# A nanobody against a SnoaL-like protein from Pseudonocardia

The surface covered in this study was a mixture of helix, strand and loop, with hydrophobic and charged side chains close together. It belonged to a SnoaL-like domain-containing protein from Pseudonocardia, and the binder was a nanobody. All structures and binding effects described here came from computer prediction, not from the bench.

Target sequence: MFEALAGALAAREWDTAAELYAEDVQVTNRFDPDGPVTKTGRAAVRDFFVGLGSKLDSLTIERPTLYPGSDPEYLTAEFDFAAIAGGGAAKFTLPAVFILRVRDGLIIESRDYIGPRQS

Starting nanobody: QVQLQESGGGLVQAGGSLRLSCAASGSIESDKDPGWYRQAPGKQRELVAAIDEDESQNYANSVKGRFTISRDNAANTVYLQMNSLKPEDTAVYYCNVFDFGSLWRLDDYWGQGTQVTVSS

Predicted starting complex, target first:
Amino acid sequence: MFEALAGALAAREWDTAAELYAEDVQVTNRFDPDGPVTKTGRAAVRDFFVGLGSKLDSLTIERPTLYPGSDPEYLTAEFDFAAIAGGGAAKFTLPAVFILRVRDGLIIESRDYIGPRQS
Amino acid sequence: QVQLQESGGGLVQAGGSLRLSCAASGSIESDKDPGWYRQAPGKQRELVAAIDEDESQNYANSVKGRFTISRDNAANTVYLQMNSLKPEDTAVYYCNVFDFGSLWRLDDYWGQGTQVTVSS
């Protein structure tokens, strides 16, 4: 599951990435500057990934560590996003934690904690 | 949002030097990566030089050793020192700032450009 997401993002296959999410998925960005923001539905997730692709040359997930929850539907992933933008001019790393709820092989909820770039 | 204004372009003889400036209307410190790009007539816009978050500098191979990017964060200004200029450096030079404050809110800002013409 998580490896498939990482692979799709690295390959810039936004439809493939979105298909890992349930049609009625809830994805919350916990660290949005205006407070937590939730996206609902696979189409919204796809549009978000397409938007990232329009601004980034590359987005990869590095050094993931997976923590299964006591509830078997829950999985926590800790990793770094590595991003390149501006035709290679800008390279940055963002620490991240995703708290995922998975059912029937699909992500039905994701709580995303994406930190600021390392200073 | 940040507004960018380039200056310092002009006509110069081959072997000469120019210093471009890019004044920003707001802070260009943390979370903002400034850069210079150029576009010659009939060509694609290409990266010239950039500064990343840890002050590391990246240059196109065609300008390494001749061009130097720097910034003065107190003045909200980015510079491009261009030495040993060649006719093939003739282009419109654009200042760019990438704002990486949040992956959810990526933005980039561009100036209007300044012409650099290098005569043989």

Residues are numbered sequentially along each chain, not by an antibody scheme. Every mutation was in the binder, and each variant was built on the incumbent, the best design so far.

## The nanobody's three loops

The first variant combined E53N in CDR2 with F98V, F100I and R105G in CDR3. The starting design had no reliable placement on the target, so the old residues had no assignable partners. The mutations made predicted binding essentially no different. The variant was equally hard to place and was set aside.

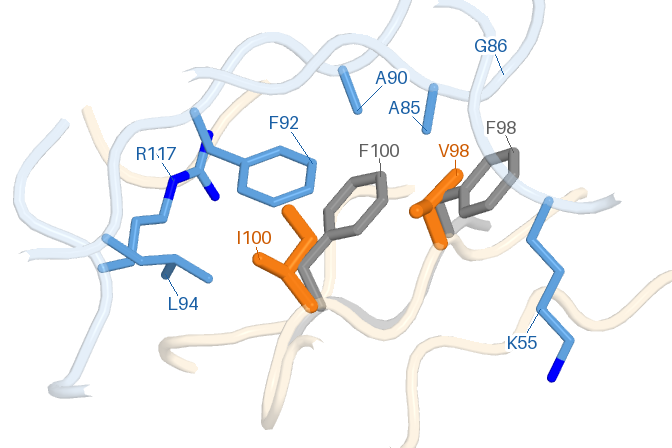
F100I and F98V near the target's Ala85, Phe92 and Leu94, with old side chains gray, new ones orange and target residues blue. Dashes in these pictures mark polar contacts in a single prediction; the text counts only contacts that most of the models share.

Next came K32R in CDR1, N58V in CDR2, and F98N and L106P in CDR3, again without known partners. In silico, they lowered affinity. Proline can restrict a loop, but with neither complex well defined, the cause remained unknown.

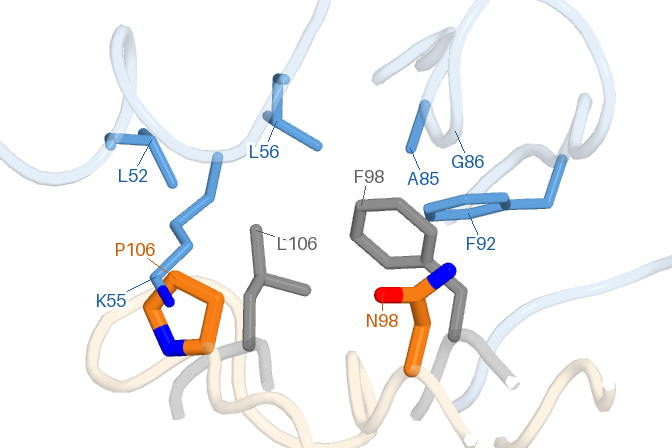
L106P and F98N near the target's Leu52, Leu56 and Phe92.

D31N in CDR1 was then tried with F98G, F100L and L103R, from the same uncertain start. Binding was expected to decrease relative to the incumbent. No trustworthy arrangement emerged to explain why.

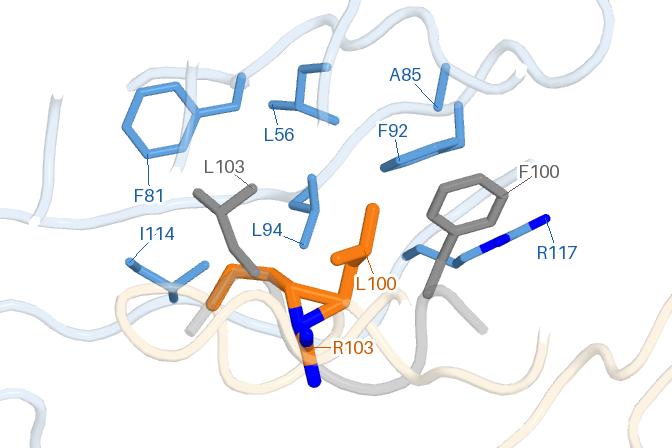
L103R and F100L near the target's Phe81, Phe92 and Leu94.

D31N, D52S and E53N replaced three acidic residues in CDR1 and CDR2, likewise without known contacts. The binder's predicted grip tightened, and this variant became the incumbent. It now had a definable position, with its Asn31 grazing the target's Arg117, while its Ser52 and Asn53 made no consistent contact. Shedding negative charge may have helped against an acidic protein, but the contacts did not explain the gain.

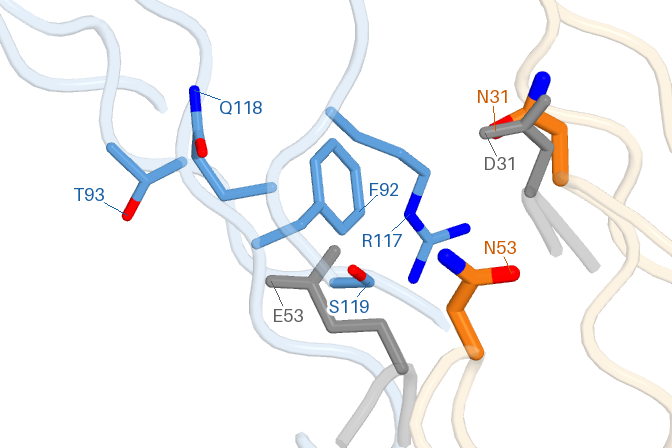
E53N and D31N near the target's Arg117, Gln118 and Ser119.

## CDR3 and the target's helix and strands

F98V, W104S, R105G and L106V shrank four CDR3 side chains. Phe98 had packed against the target's Ala85 and Phe92, Trp104 against its Asn29, Phe48 and Ile114, and Leu106 against its Leu52, Lys55 and Leu56. Arg105 had formed salt bridges to the target's Asp32 and Asp34. The variant was predicted to bind about as tightly as the incumbent, which stayed. Val98 touched the target's Ala90 and Phe92, Ser104 its Phe48 and Val106 its Leu56, while Gly105 lost contact. So much bulk was apparently dispensable, unless gains and losses cancelled.

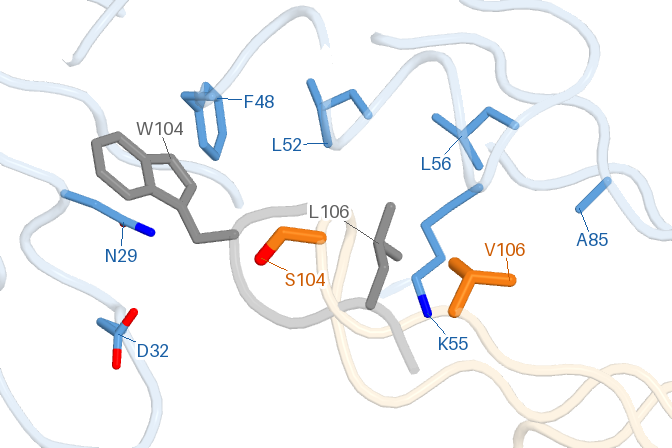
W104S and L106V near the target's Phe48, Leu52 and Leu56.

F98V, W104S and L106V were next paired with F100I, where phenylalanine had lain against the target's Phe92, Leu94 and Arg117. By the model's reckoning, this was a stronger binder, and it became the incumbent. Ile100 retained the target's Phe92, Val98 met its Ala90, and the binder's Asp33 also reached Ala90. Smaller side chains may have let the loop seat better. The advantage over the preceding variant could have come from Ile100, from keeping Arg105, or both.

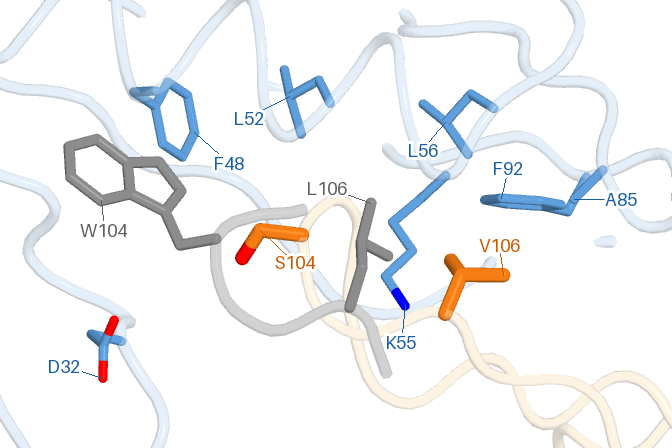
W104S and L106V near the target's Phe48, Lys55 and Leu56.

## The edges of the interface

N31Q, A50V, R105Y and D107F followed. Asn31 had grazed the target's Arg117, Ala50 had rested on its Ala89, Arg105 had paired with its aspartates, and Asp107 had no regular partner. These mutations made predicted binding far weaker, and the nanobody shifted. Gln31 hydrogen-bonded to the backbone of the target's Arg117 and Tyr105 to its Asp32. Val50 kept the same neighbour, and Phe107 found none. Lost salt bridges and an unpartnered aromatic ring were plausible costs.

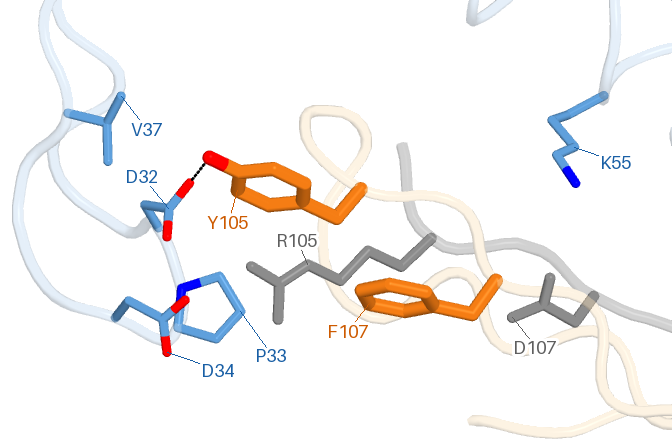
R105Y and D107F near the target's Asp32, Pro33 and Asp34.

S56R and D108I changed residues with no persistent contacts, while S104A changed one touching the target's Phe48. In silico, affinity hardly moved, and the incumbent stood. Ala104 still touched Phe48, and Ile108 reached the target's Gly86. Arg56 hydrogen-bonded to the backbone of the target's Lys91 and Ser119 but sat near its Arg117, where repulsion may have offset the new contacts.

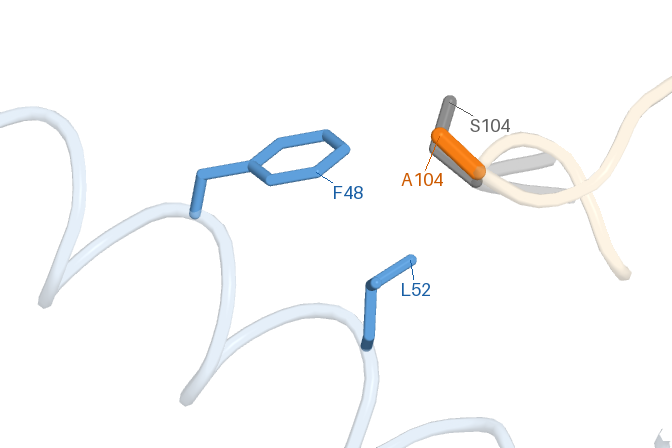
S104A near the target's Phe48 and Leu52.

N53Q, I100M and R105I altered residues that had, respectively, brushed the target's Arg117 and Ser119, packed on its Phe92, and paired with its aspartates. Binding was expected to decrease. Gln53 remained marginal and Met100 additionally reached the target's Leu94, but Ile105 kept only its Pro33. Extra hydrophobic contact probably could not replace the charge pairing.

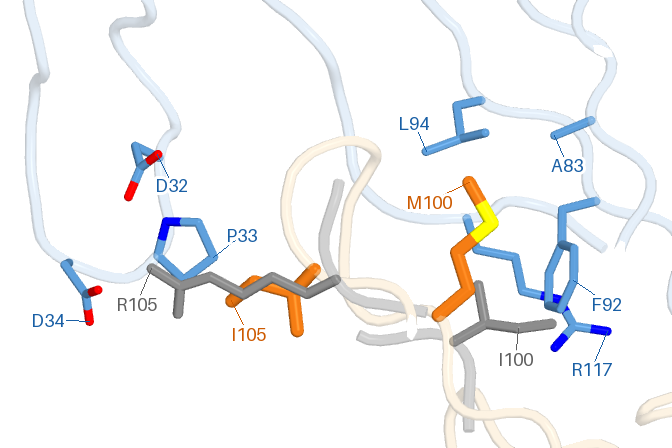
I100M and R105I near the target's Asp32, Asp34, Phe92 and Leu94.

## The target's glycine-rich loop and its surroundings

S56R and D108I returned with P34S in CDR1; none of the old residues had a steady partner. The modelled grip tightened, giving a new incumbent. Ser34 grazed the target's Ala89, Ile108 packed against its Gly86, and Arg56 bonded to the backbone of its Ser119, still close to Arg117. In the binder's framework, Tyr37 gained contacts with the target's Gly87 and Ala89, and Leu47 moved from Ala89 to Gly88. Removing proline may have eased this fit, although the earlier S56R/D108I variant also differed by carrying S104A.

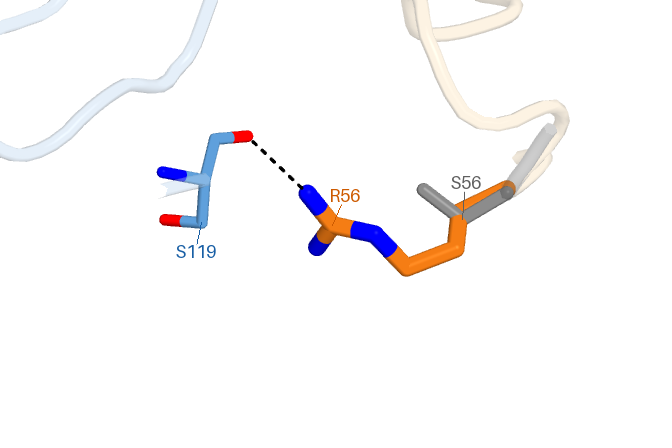
S56R near the target's Ser119.

S34K, I100L, S102L and I108Y replaced residues beside the target's Ala89, Phe92, Pro33 and Gly86, respectively. The variant was predicted to bind far more loosely and could no longer be placed reliably. Three side chains had grown, so crowding was possible, but no single cause could be identified.

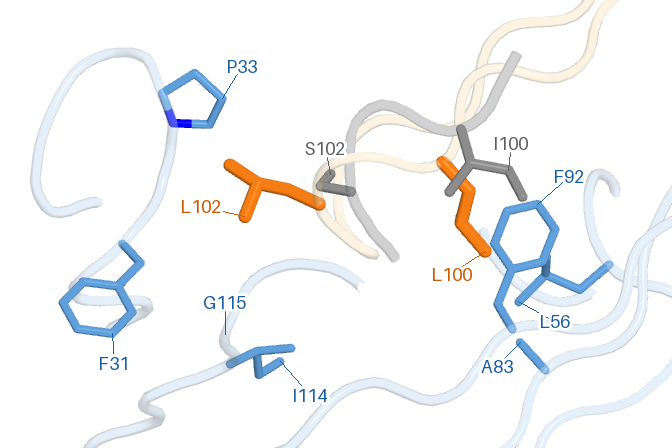
S102L and I100L near the target's Pro33, Phe92 and Ile114.

N53G, R105Y and I108V came next. Asn53 had hydrogen-bonded to the target's Arg117, Arg105 had paired with its Asp34, and Ile108 had touched its Gly86. The model judged this a weaker binder. Val108 kept its contact, Gly53 lost its own, and Tyr105 hydrogen-bonded to the target's Asp32 and Asp34. Neutral hydrogen bonds may have been a poor substitute for a salt bridge.

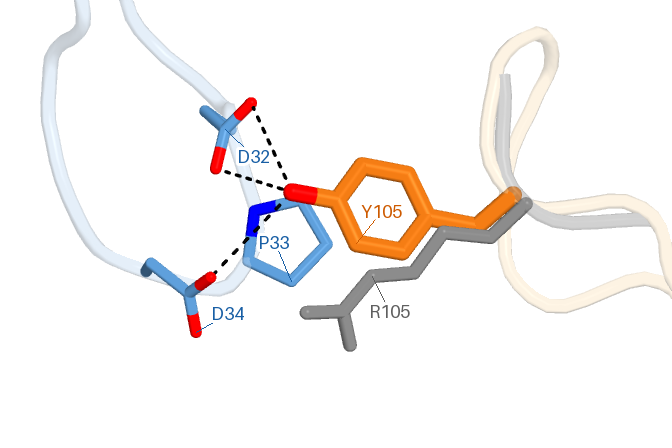
R105Y near the target's Asp32, Pro33 and Asp34.

## The hydrophobic pocket and its polar rim

G35H, L103S and R105N were tested together. Gly35 had skimmed the target's Ala89, Leu103 had nestled among its Leu52, Phe81, Leu94 and Ile114, and Arg105 had paired with its Asp34. The mutations made predicted binding far weaker, leaving no dependable complex. Serine would fill that oily pocket poorly, though the added histidine or lost charge could also have mattered.

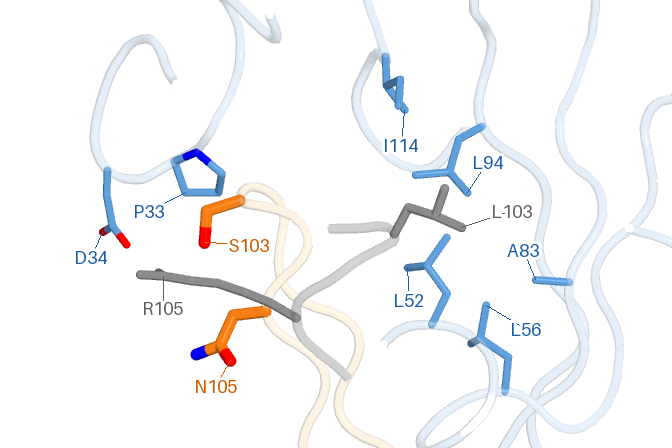
L103S and R105N, laid onto the earlier design's pose, near the target's Asp34, Leu52 and Leu94.

G35A, V98L and I100S changed residues next to the target's Ala89, Ala90 and Phe92, respectively. In silico, affinity fell sharply. Ala35 and Leu98 made only glancing contacts, while Ser100 stayed on Phe92 and hydrogen-bonded to the target's Arg117. The binder's Tyr37 lost its contacts with the target's Gly87 and Ala89, suggesting that added bulk had nudged that loop away.

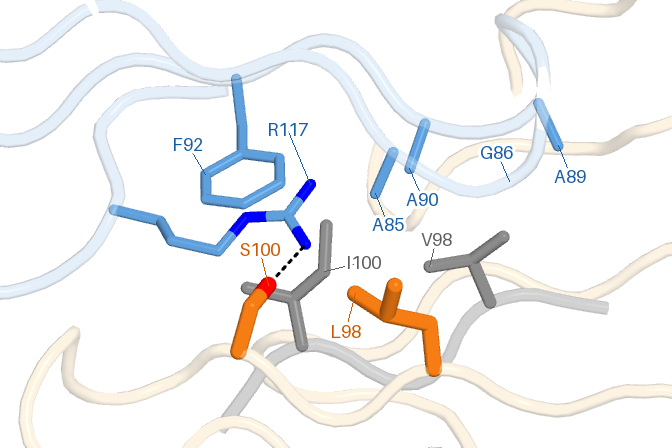
V98L and I100S near the target's Ala90, Phe92 and Arg117.

N53D, S102V and R105E altered the partners of the target's Arg117, Pro33 and Asp34, respectively. Binding was expected to decrease. Asp53 formed a salt bridge with Arg117 and Val102 stayed on Pro33, but Glu105 only brushed that proline. Placing an acid near the target's aspartates likely outweighed the new pairing.

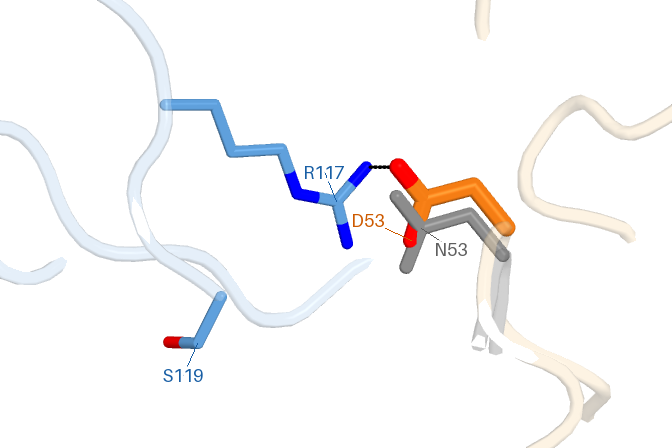
N53D near the target's Arg117 and Ser119.

D33Y, N96T and V106G followed. Asp33 had touched the target's Ala90 and paired with its Arg117, Asn96 had hydrogen-bonded to the backbone of its Gly86, and Val106 had made only light contacts. The predicted grip loosened greatly, and the placement became unreliable. Losing two polar anchors together was a reasonable, unproven explanation.

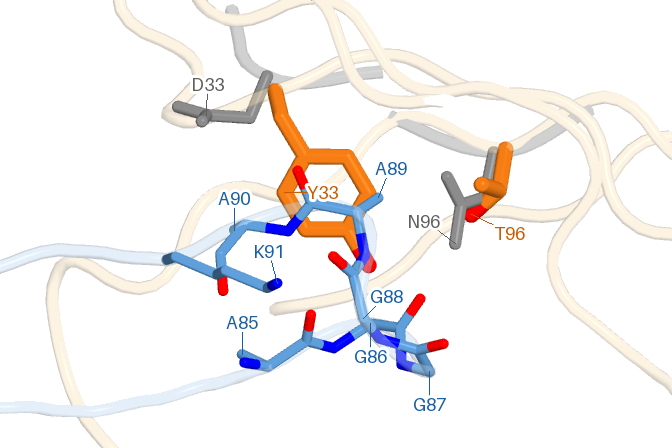
D33Y and N96T, laid onto the earlier design's pose, near the target's Gly86, Ala89 and Ala90.

I100V, S104A, D107N and I108N altered CDR3 again. Ile100, Ser104 and Ile108 had touched the target's Phe92, Phe48 and Gly86, respectively, while Asp107 had no partner. The variant was predicted to bind far more loosely. Val100 and Ala104 kept their neighbours, and the backbone of Ala104 bonded to the target's Lys55. However, Asn107 remained free, Asn108 hardly reached Gly86, and the binder's Asn96 lost its hydrogen bond there. A poorer hold on the glycine-rich loop may have contributed.

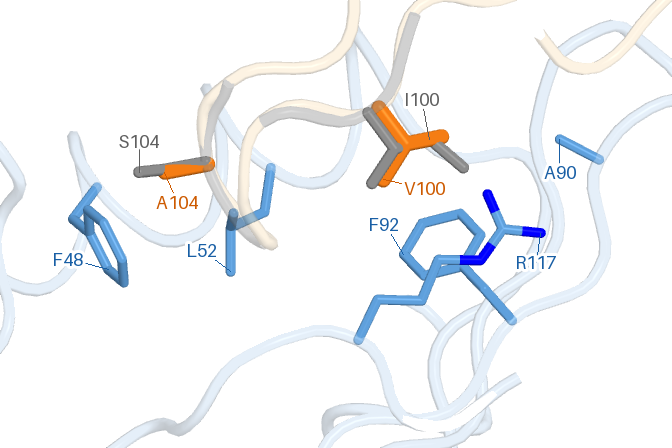
I100V and S104A near the target's Phe48, Leu52 and Phe92.

## What this target wants from a binder

The best design carried D31N, P34S, D52S, E53N, S56R, F98V, F100I, W104S, L106V and D108I. It was predicted to bind far better than the start, with moderate confidence in its interface.

Final nanobody: QVQLQESGGGLVQAGGSLRLSCAASGSIESNKDSGWYRQAPGKQRELVAAISNDERQNYANSVKGRFTISRDNAANTVYLQMNSLKPEDTAVYYCNVVDIGSLSRVDIYWGQGTQVTVSS

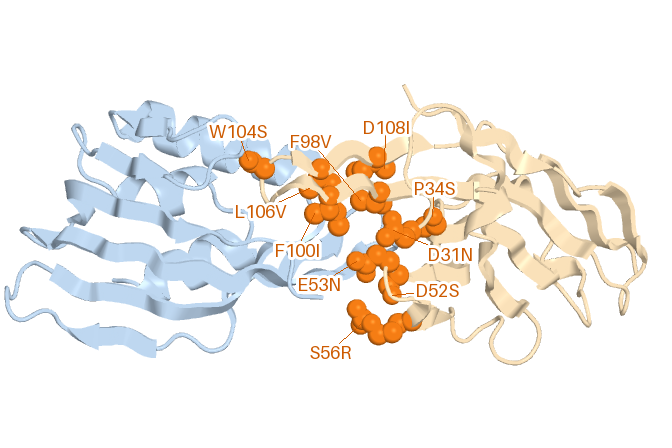
The final complex, with the target pale blue, the binder pale orange and side chains that differ from the start as orange spheres.

Because mutations always came in groups, preferences at individual positions remained inferences. The predictions favored a hydrophobic binder residue at 103, where leucine sat among the target's Leu52, Phe81, Leu94 and Ile114. Around it, they favored modest side chains: the binder's Val98 against the target's Ala90, Ile100 against its Phe92, Ser102 against its Pro33 and Ser104 against its Phe48.

At the rim, they favored the binder's Arg105 opposite the target's Asp34, and the binder's Asp33 and Asn53 opposite its Arg117. The target's glycine-rich loop, which offered mostly backbone, suited hydrogen bonds from the binder's Tyr37 and Asn96 and packing from its Leu47, Ala50 and Ile108.

The predictions argued against polar residues at binder position 103, bulk at 34 and 35, and giving up the positive charge at 105. A new hydrogen bond or salt bridge was not enough when existing anchors were lost with it.